# Shaping a minibinder for a Legionella phage envelope protein

The target, a phage envelope protein from Legionella: MIDAINTIKASLKKCYENDSDFLEHVNKIAAVGVKAYKVNLRNKSITYYFTDDSIHQEELLMPMAFRFGEFDQQKLANALEEVQKKIITYPEFLERITIAGINRYGVFIDEAKVIYYGERGSVTEYFPLSRKHG

The starting minibinder, 93 residues long: DEALEKLRIAIGSLLQSVEKSDPVDEDDLAEISRILDTFGSEAAREARKYLNQFIAVYRKYGTSDKQAKAHMEYAIDRMESFHADLEEERAAQ

The predicted pose of the binder on its target:
Amino acid sequence: MIDAINTIKASLKKCYENDSDFLEHVNKIAAVGVKAYKVNLRNKSITYYFTDDSIHQEELLMPMAFRFGEFDQQKLANALEEVQKKIITYPEFLERITIAGINRYGVFIDEAKVIYYGERGSVTEYFPLSRKHG
Amino acid sequence: DEALEKLRIAIGSLLQSVEKSDPVDEDDLAEISRILDTFGSEAAREARKYLNQFIAVYRKYGTSDKQAKAHMEYAIDRMESFHADLEEERAAQ
Repeated sequence: MIDAINTIKASLKKCYENDSDFLEHVNKIAAVGVKAYKVNLRNKSITYYFTDDSIHQEELLMPMAFRFGEFDQQKLANALEEVQKKIITYPEFLERITIAGINRYGVFIDEAKVIYYGERGSVTEYFPLSRKHG
Repeated sequence: DEALEKLRIAIGSLLQSVEKSDPVDEDDLAEISRILDTFGSEAAREARKYLNQFIAVYRKYGTSDKQAKAHMEYAIDRMESFHADLEEERAAQ
């Protein structure tokens, strides 16, 4: 558990510093037994759920103060594209999805999907966990 | 789809109750169960599994225990995930 927590913290630090991306983070935390995690933008927390049913919570480090916008799928899609292309950083991505009305999102590693929740809707995205083939 | 919208509303009500440490409305649990019975897909069976896990934790601990709340929230998040799958399945038909 302590080693897994240290791995999570180190991986998150790299994400904040733009030295790692989403897939790298997911792969690292999956390797230490994380099956899912939830980012709550309203209370600035990250909750990690382990395959052994234990739970670890971190404070989400967002030095920005901003108001939540209305749920806007197009703004969310634009932010996703830009973070995937490394046009914006992870902190900038968090700011952009908050403006798009997202108040929390869940990453379900065993299903290779992410769900972004707003007050009046949600958006599901899928991500590759398996290595490429050809 | 009216059934899928009612399902979404009922699951969301569970989350509000858990987050506020309020008692869960038993009508919401019954509504979720009733609606899931109208689907025959694997997503509905998975959502029911997590409904059962939610109920078990709720019956034992209520909504005031911090770790129980986190487990109930996980079950809710999983139900929401499978609700999204049901929406995808319905839209493909």

The site lies mostly on the target's β-strands, where Tyr49, Ile55, Phe108 and Tyr117 offer packing surfaces among charged residues such as Lys38, Arg104, Glu111 and Lys113. The binder lays its fourth helix across them. All structures and binding effects here are computed, and would need experiments to confirm them.

Every swap is in the binder. Each design is made from, and compared with, the best so far, called the working design.

## The length of helix 4

Q: If I introduce Gln67Asn, does binding go down?

A: No, it is predicted to hold steady. Either amide, early in helix 4, only grazes target Ile55, so shortening it seems to matter little, although binder His71 loses its own contact with Ile55. We keep Gln67.

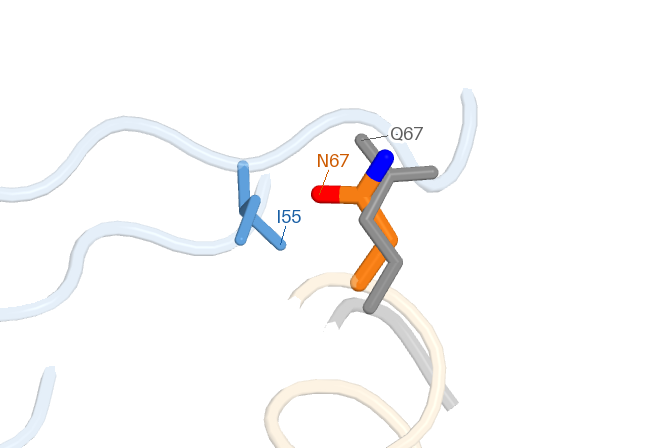
Gln67Asn beside target Ile55, with the old side chain gray, the new one orange and the target blue. The close-ups each come from a single predicted structure, whose polar contacts are dashed; the description keeps to bonds found in a majority of the models.

Q: Where does Glu19Ser + Phe82Leu belong: stronger binder, weaker binder or no change?

A: Much weaker, by prediction. Glu19, on helix 1, has no steady target partner, while Phe82 rests against target Glu111. The variant cannot be placed reliably on the target, so contacts cannot tell us which swap is responsible.

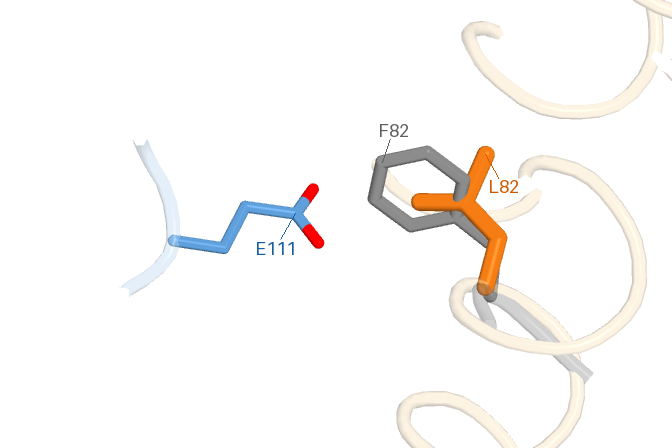
Phe82Leu beside target Glu111.

Q: Could Leu15Ala + Asp77Glu + Phe82Ser weaken the interaction?

A: Yes, a large loss is predicted, and no dependable pose remains. Beforehand, Leu15 brushes target Arg104, and Asp77 forms salt bridges with target Lys38 and Arg104 while touching Phe108. Lengthening that acid or removing hydrophobic bulk at 15 and 82 could each contribute.

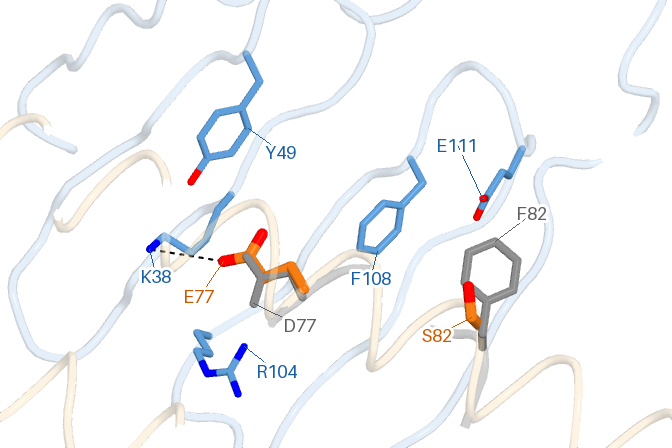
Asp77Glu + Phe82Ser with target Lys38, Arg104, Phe108 and Glu111.

Q: Does Tyr74Gln leave binding better or worse than in the working design?

A: Far worse, in the prediction. Tyr74 lies against target Lys35 and Tyr49, and with glutamine the binder finds no convincing position. This swap comes alone, suggesting that the broad aromatic ring supplies packing that a flexible amide cannot.

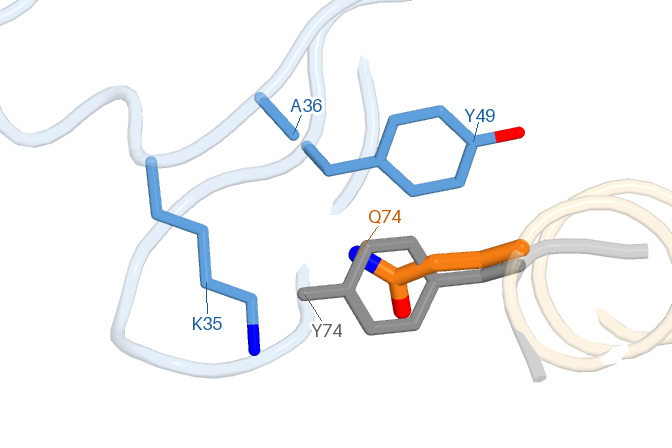
Tyr74Gln with target Lys35, Ala36 and Tyr49.

Q: So if I introduce Arg78Gln, does binding go down?

A: Yes, predicted binding drops, and the pose becomes uncertain. Arg78 leans on target Phe108 and pairs with target Asp110 and Glu111. Neutral glutamine cannot form those salt bridges, a likely reason for the loss.

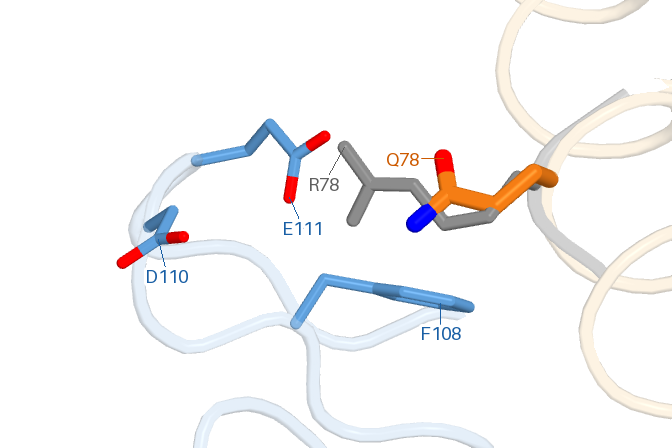
Arg78Gln with target Phe108, Asp110 and Glu111.

Q: Which bin takes Glu19Met + Glu73Ala + Asp85Asn: stronger, weaker or unchanged?

A: Weaker, by a wide computed margin, with no trustworthy pose. The swaps remove the charges that pair Glu73 with target Lys38 and Asp85 with target Lys113, along with the unpartnered Glu19. The lost bridges are plausible causes, but neither is tested alone.

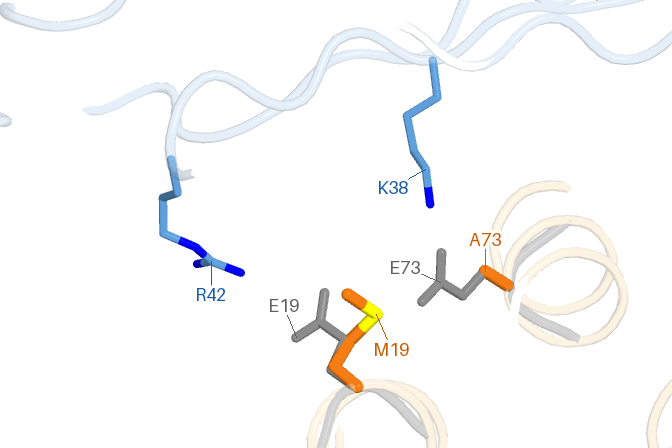
Glu19Met + Glu73Ala, laid onto the earlier design's pose, near target Lys38 and Arg42.

## Around the target's Arg104, Tyr117 and Lys113

Q: Could Glu80Arg + Ala84Leu weaken the interaction?

A: Yes, it is expected to. Position 80 still touches target Tyr117, but its salt bridge with target Arg104 gives way to neighbouring positive charges. Leu84 reaches target Ser122, where alanine only skims Thr124, and binder Gln67 settles against target Ile55. Repulsion may outweigh that added packing.

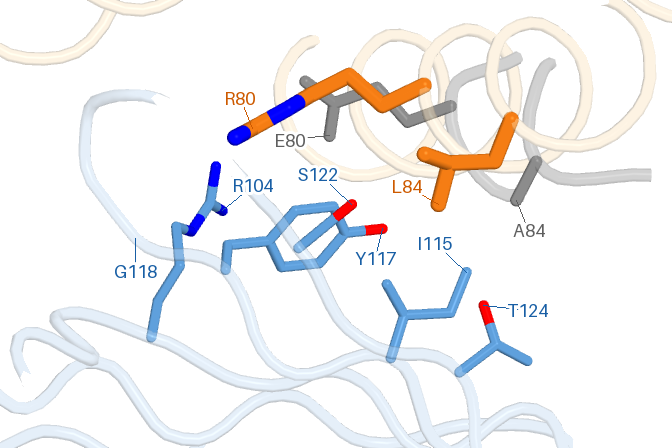
Glu80Arg + Ala84Leu with target Arg104, Tyr117, Ser122 and Thr124.

Q: Is Ala70Leu + Glu80Tyr better or worse than the working design, still our starting sequence?

A: Better, by prediction. Leu70 keeps the contact with target Ile55 and adds a backbone hydrogen bond to target Tyr49. Tyr80 gives up the bridge to target Arg104 but stays against Tyr117. Larger packing surfaces may repay the lost charge pair, though we cannot divide the credit. Both swaps enter the working design.

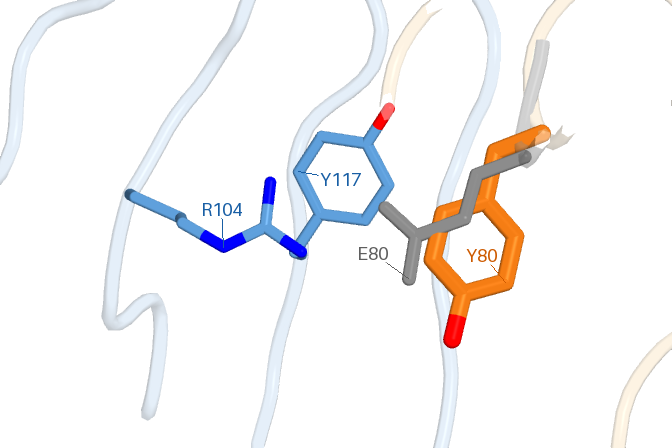
Glu80Tyr with target Arg104 and Tyr117.

Q: If I now introduce Lys66His + Ser81Asp, does binding go down?

A: Yes, modelled binding drops. Position 66 hardly reaches target Gln57 either way. Ser81 hydrogen-bonds to target Glu111 and Lys113, whereas aspartate bridges to Lys113 and touches Ile115 but puts a negative charge beside Glu111. Binder Phe82 also loses its contact with that glutamate. The repulsion probably costs more than the bridge returns.

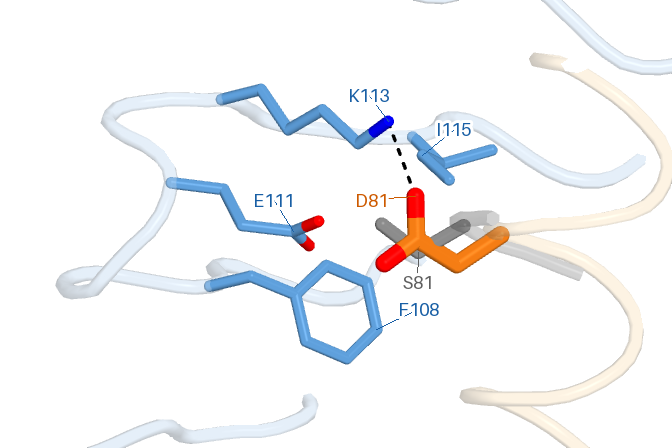
Ser81Asp with target Phe108, Glu111, Lys113 and Ile115.

## The target's acidic patches at Asp53 and Glu111

Q: How would you sort His71Val + Glu73Gln: stronger, weaker or no change?

A: Much weaker, as computed. His71 sits against target Asp53 and Ile55, and Glu73 pairs with target Lys38. The variant has no reliable placement to inspect. Neutralizing position 73 again accompanies a large loss, but valine, which suits helices poorly, could also be responsible.

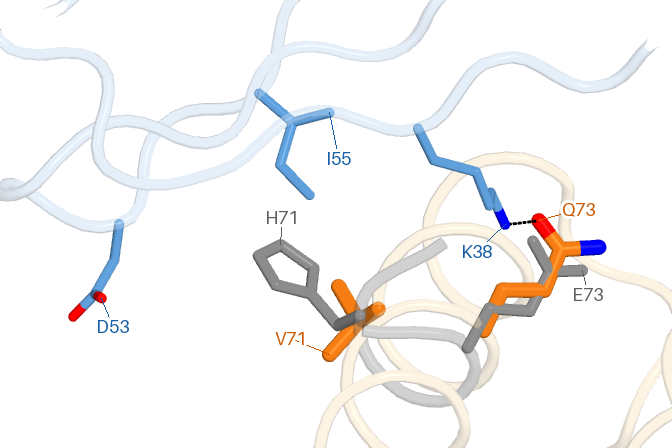
His71Val + Glu73Gln with target Lys38, Asp53 and Ile55.

Q: Could His71Tyr + Arg78Glu loosen the binder's hold?

A: Yes, it is predicted to loosen it greatly. Tyr71 retains histidine's packing and adds a hydrogen bond to the backbone of target Asp53. Glu78 still touches target Phe108, but loses the salt bridges and faces target Glu111 with a like charge. Given the earlier Arg78Gln result, this charge reversal is the likelier cause.

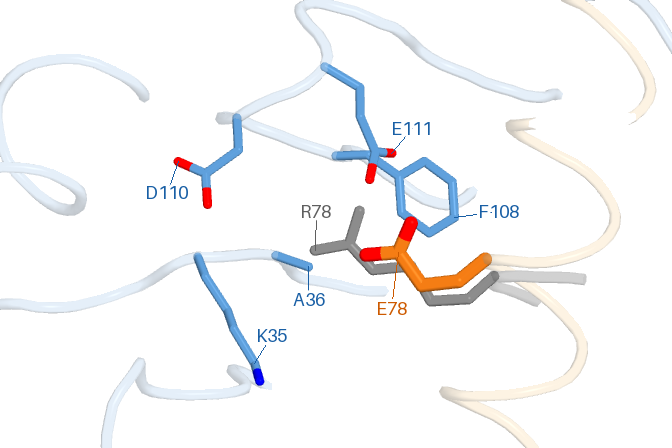
Arg78Glu with target Phe108, Asp110 and Glu111.

Q: With Leu70 and Tyr80 in place, does Arg78Gln leave the binder holding the target better or worse than the working design does?

A: Worse again, the prediction says. This time we have a pose to read: Gln78 stays on target Phe108 without bridging to Asp110 or Glu111, and binder Ser81 and Phe82 also let go of Glu111. Packing at 78 appears insufficient without the positive charge.

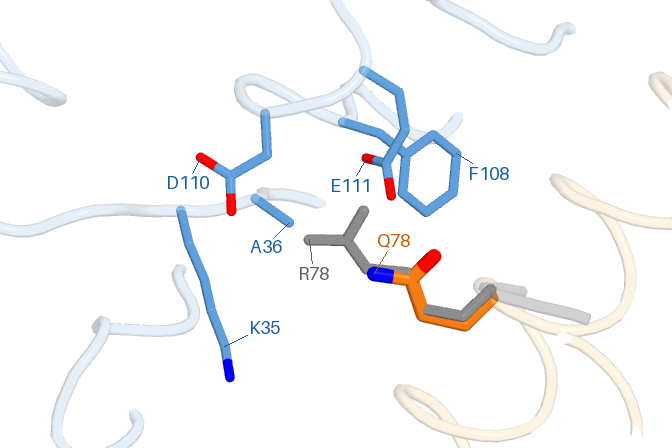
Arg78Gln with target Lys35, Ala36, Phe108, Asp110 and Glu111.

## Across the target's Phe108 and Ile115

Q: If I introduce Leu15Tyr + His71Arg + Ser81Leu, does binding go down?

A: No, predicted binding goes up. Tyr15 lies against target Arg104 and hydrogen-bonds to it, where leucine scarcely reaches. Arg71 hydrogen-bonds to the backbone of target Asp53 and keeps Ile55. Leu81 trades serine's hydrogen bonds for packing among target Phe108, Glu111, Lys113 and Ile115, plausibly because even charged side chains have nonpolar stems.

Any of these may drive the gain, which comes despite binder Arg78 losing target Asp110 and binder Phe82 losing target Glu111. All three swaps carry forward.

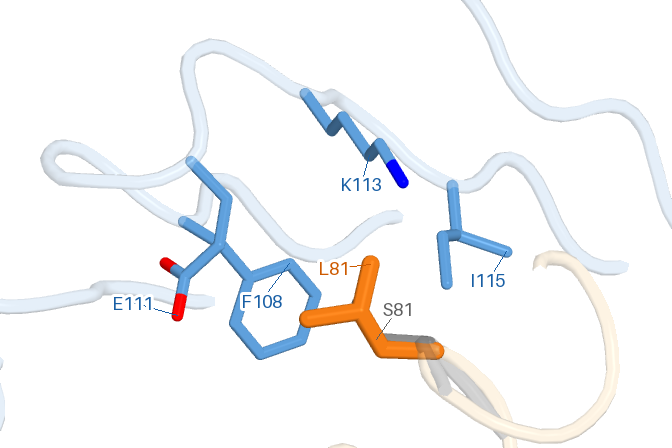
Ser81Leu with target Phe108, Glu111, Lys113 and Ile115.

Q: Which bin suits Ala84Ile: stronger binder, weaker binder or no change?

A: Stronger binder, by prediction. Alanine only skims target Thr124, while isoleucine meets target Ile115. Binder Tyr80 now also touches Ile115 and hydrogen-bonds to target Ser122, and binder Glu19 gains a salt bridge with target Arg42. Filling a hydrophobic gap seems to seat the binder more closely. Ile84 joins the working design.

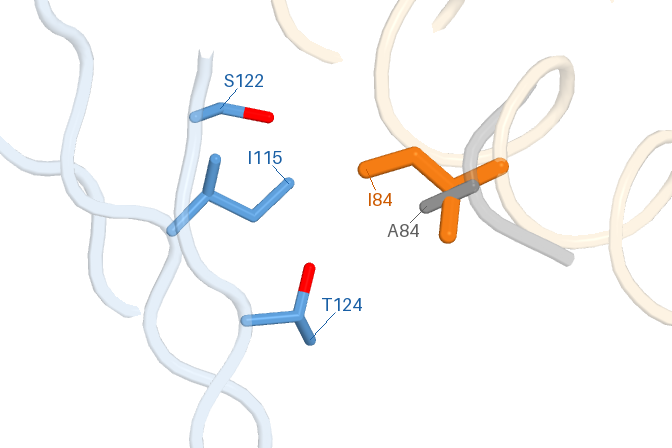
Ala84Ile with target Ile115, Ser122 and Thr124.

Q: Could Leu70Val + Asp77Glu + Arg78Lys weaken the interaction?

A: Yes, the modelled interaction weakens. Val70 touches target Tyr49 and Ile55, but lacks the backbone hydrogen bond and the contact Leu70 now has with target Thr47. Glu77 and Lys78 keep their predecessors' partners, and Glu77 restores a bridge to target Lys38 that Asp77 lacks in the working design. The contacts point toward position 70, though the altered shapes at 77 and 78 may matter too.

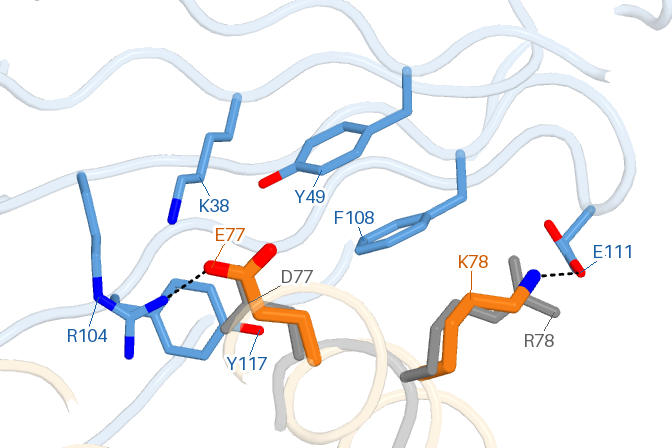
Asp77Glu + Arg78Lys with target Lys38, Arg104, Phe108 and Glu111.

## The flank along helix 1

Q: Does Tyr15Ala + Arg78Gln leave the binder gripping the target better or worse than the working design does?

A: Far worse, as computed. Ala15 hardly reaches target Arg104, and Gln78 only brushes target Phe108 and Glu111. The bridge from binder Glu19 to target Arg42 also goes. Arg78Gln is unfavorable alone in earlier designs, so the larger loss here hints that the ring at 15 contributes as well.

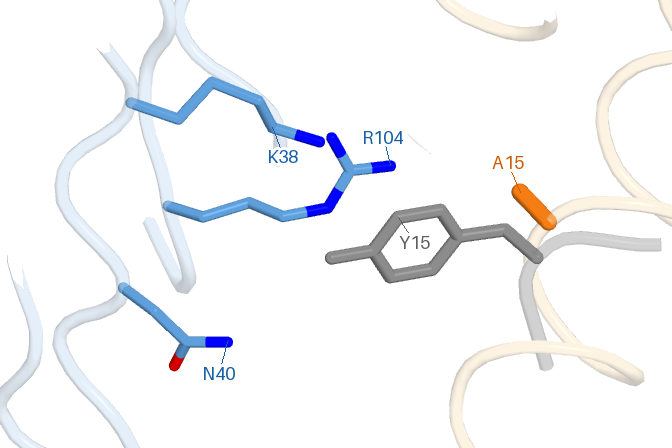
Tyr15Ala with target Lys38, Asn40 and Arg104.

Q: So if I introduce Arg8Leu, does binding go down?

A: Yes, it is predicted to drop. Arg8 only grazes target Arg120 and leucine finds no steady partner, so local contacts do not explain this. Farther away, binder Tyr80 loses target Ile115 and Ser122 while binder Ile84 gains target Thr124, suggesting a shift in seating. We keep Arg8.

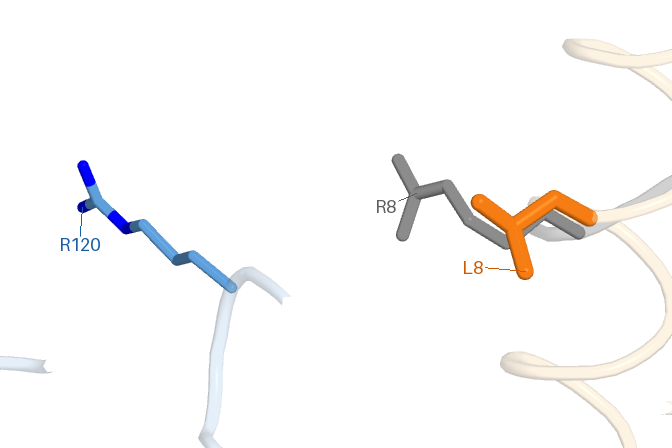
Arg8Leu near target Arg120.

## Beside the target's Ile55

Q: Where would you put Gln67Met: stronger, weaker or no change?

A: No real change is predicted. Methionine rests on target Ile55, which glutamine only skims, but binder Leu81 loses contact with target Lys113. As with asparagine, position 67 seems tolerant, and the working design stands.

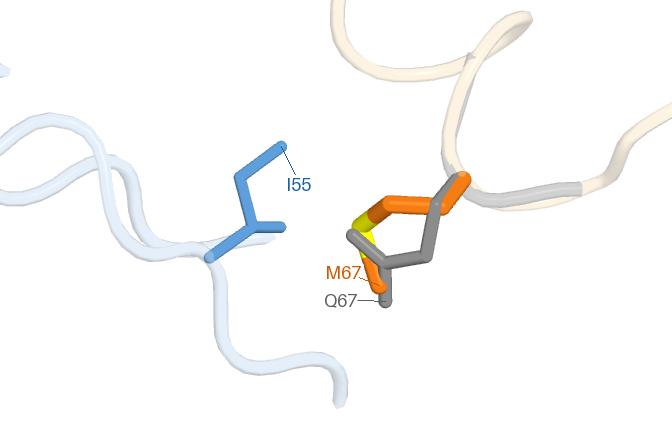
Gln67Met beside target Ile55.

Q: Could Arg71Lys weaken the interaction?

A: Unlikely; it is expected to stay similar. Lysine loses the hydrogen bond to the backbone of target Asp53 and most of the contact with Ile55, so these apparently add little. That hints that the gain from Leu15Tyr + His71Arg + Ser81Leu owes more to Tyr15 or Leu81. Arg71 stays.

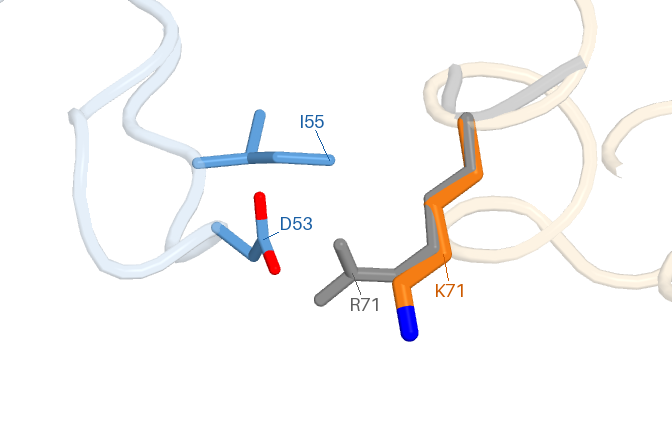
Arg71Lys with target Asp53 and Ile55.

## The whole interface

The best design overall carries Leu15Tyr + Ala70Leu + His71Arg + Glu80Tyr + Ser81Leu + Ala84Ile, and is predicted to bind far better than the start, in a confidently modelled pose.

Its sequence: DEALEKLRIAIGSLYQSVEKSDPVDEDDLAEISRILDTFGSEAAREARKYLNQFIAVYRKYGTSDKQAKLRMEYAIDRMYLFHIDLEEERAAQ

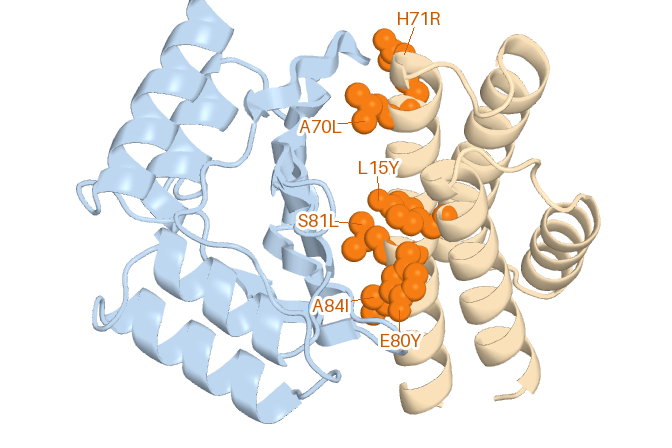
The final complex, with the target pale blue, the binder pale orange and side chains that differ from the start as orange spheres.

The predictions favor a helix that covers the target's strands with large nonpolar side chains and matches the surrounding charges. Single swaps give the clearest support to an aromatic ring at binder position 74 against target Lys35 and Tyr49, arginine at 78 beside target Phe108 and Glu111, and isoleucine at 84 on target Ile115. Arginine is also preferred to leucine at 8, for unclear reasons.

Combined swaps suggest leucines at binder positions 70 and 81, over target Ile55 and Phe108, and tyrosines at 15 and 80, against target Arg104 and Tyr117. They also favor keeping binder Glu73, Asp77 and Asp85 opposite target Lys38, Arg104 and Lys113. Binder position 67 is permissive, and 71 accepts arginine or lysine.

The predictions argue against trimming the packing side chains, removing the positive charge at 78, and placing like charges together, whether an acid at binder position 78 or 81 beside target Glu111 or an arginine at 80 beside target Arg104.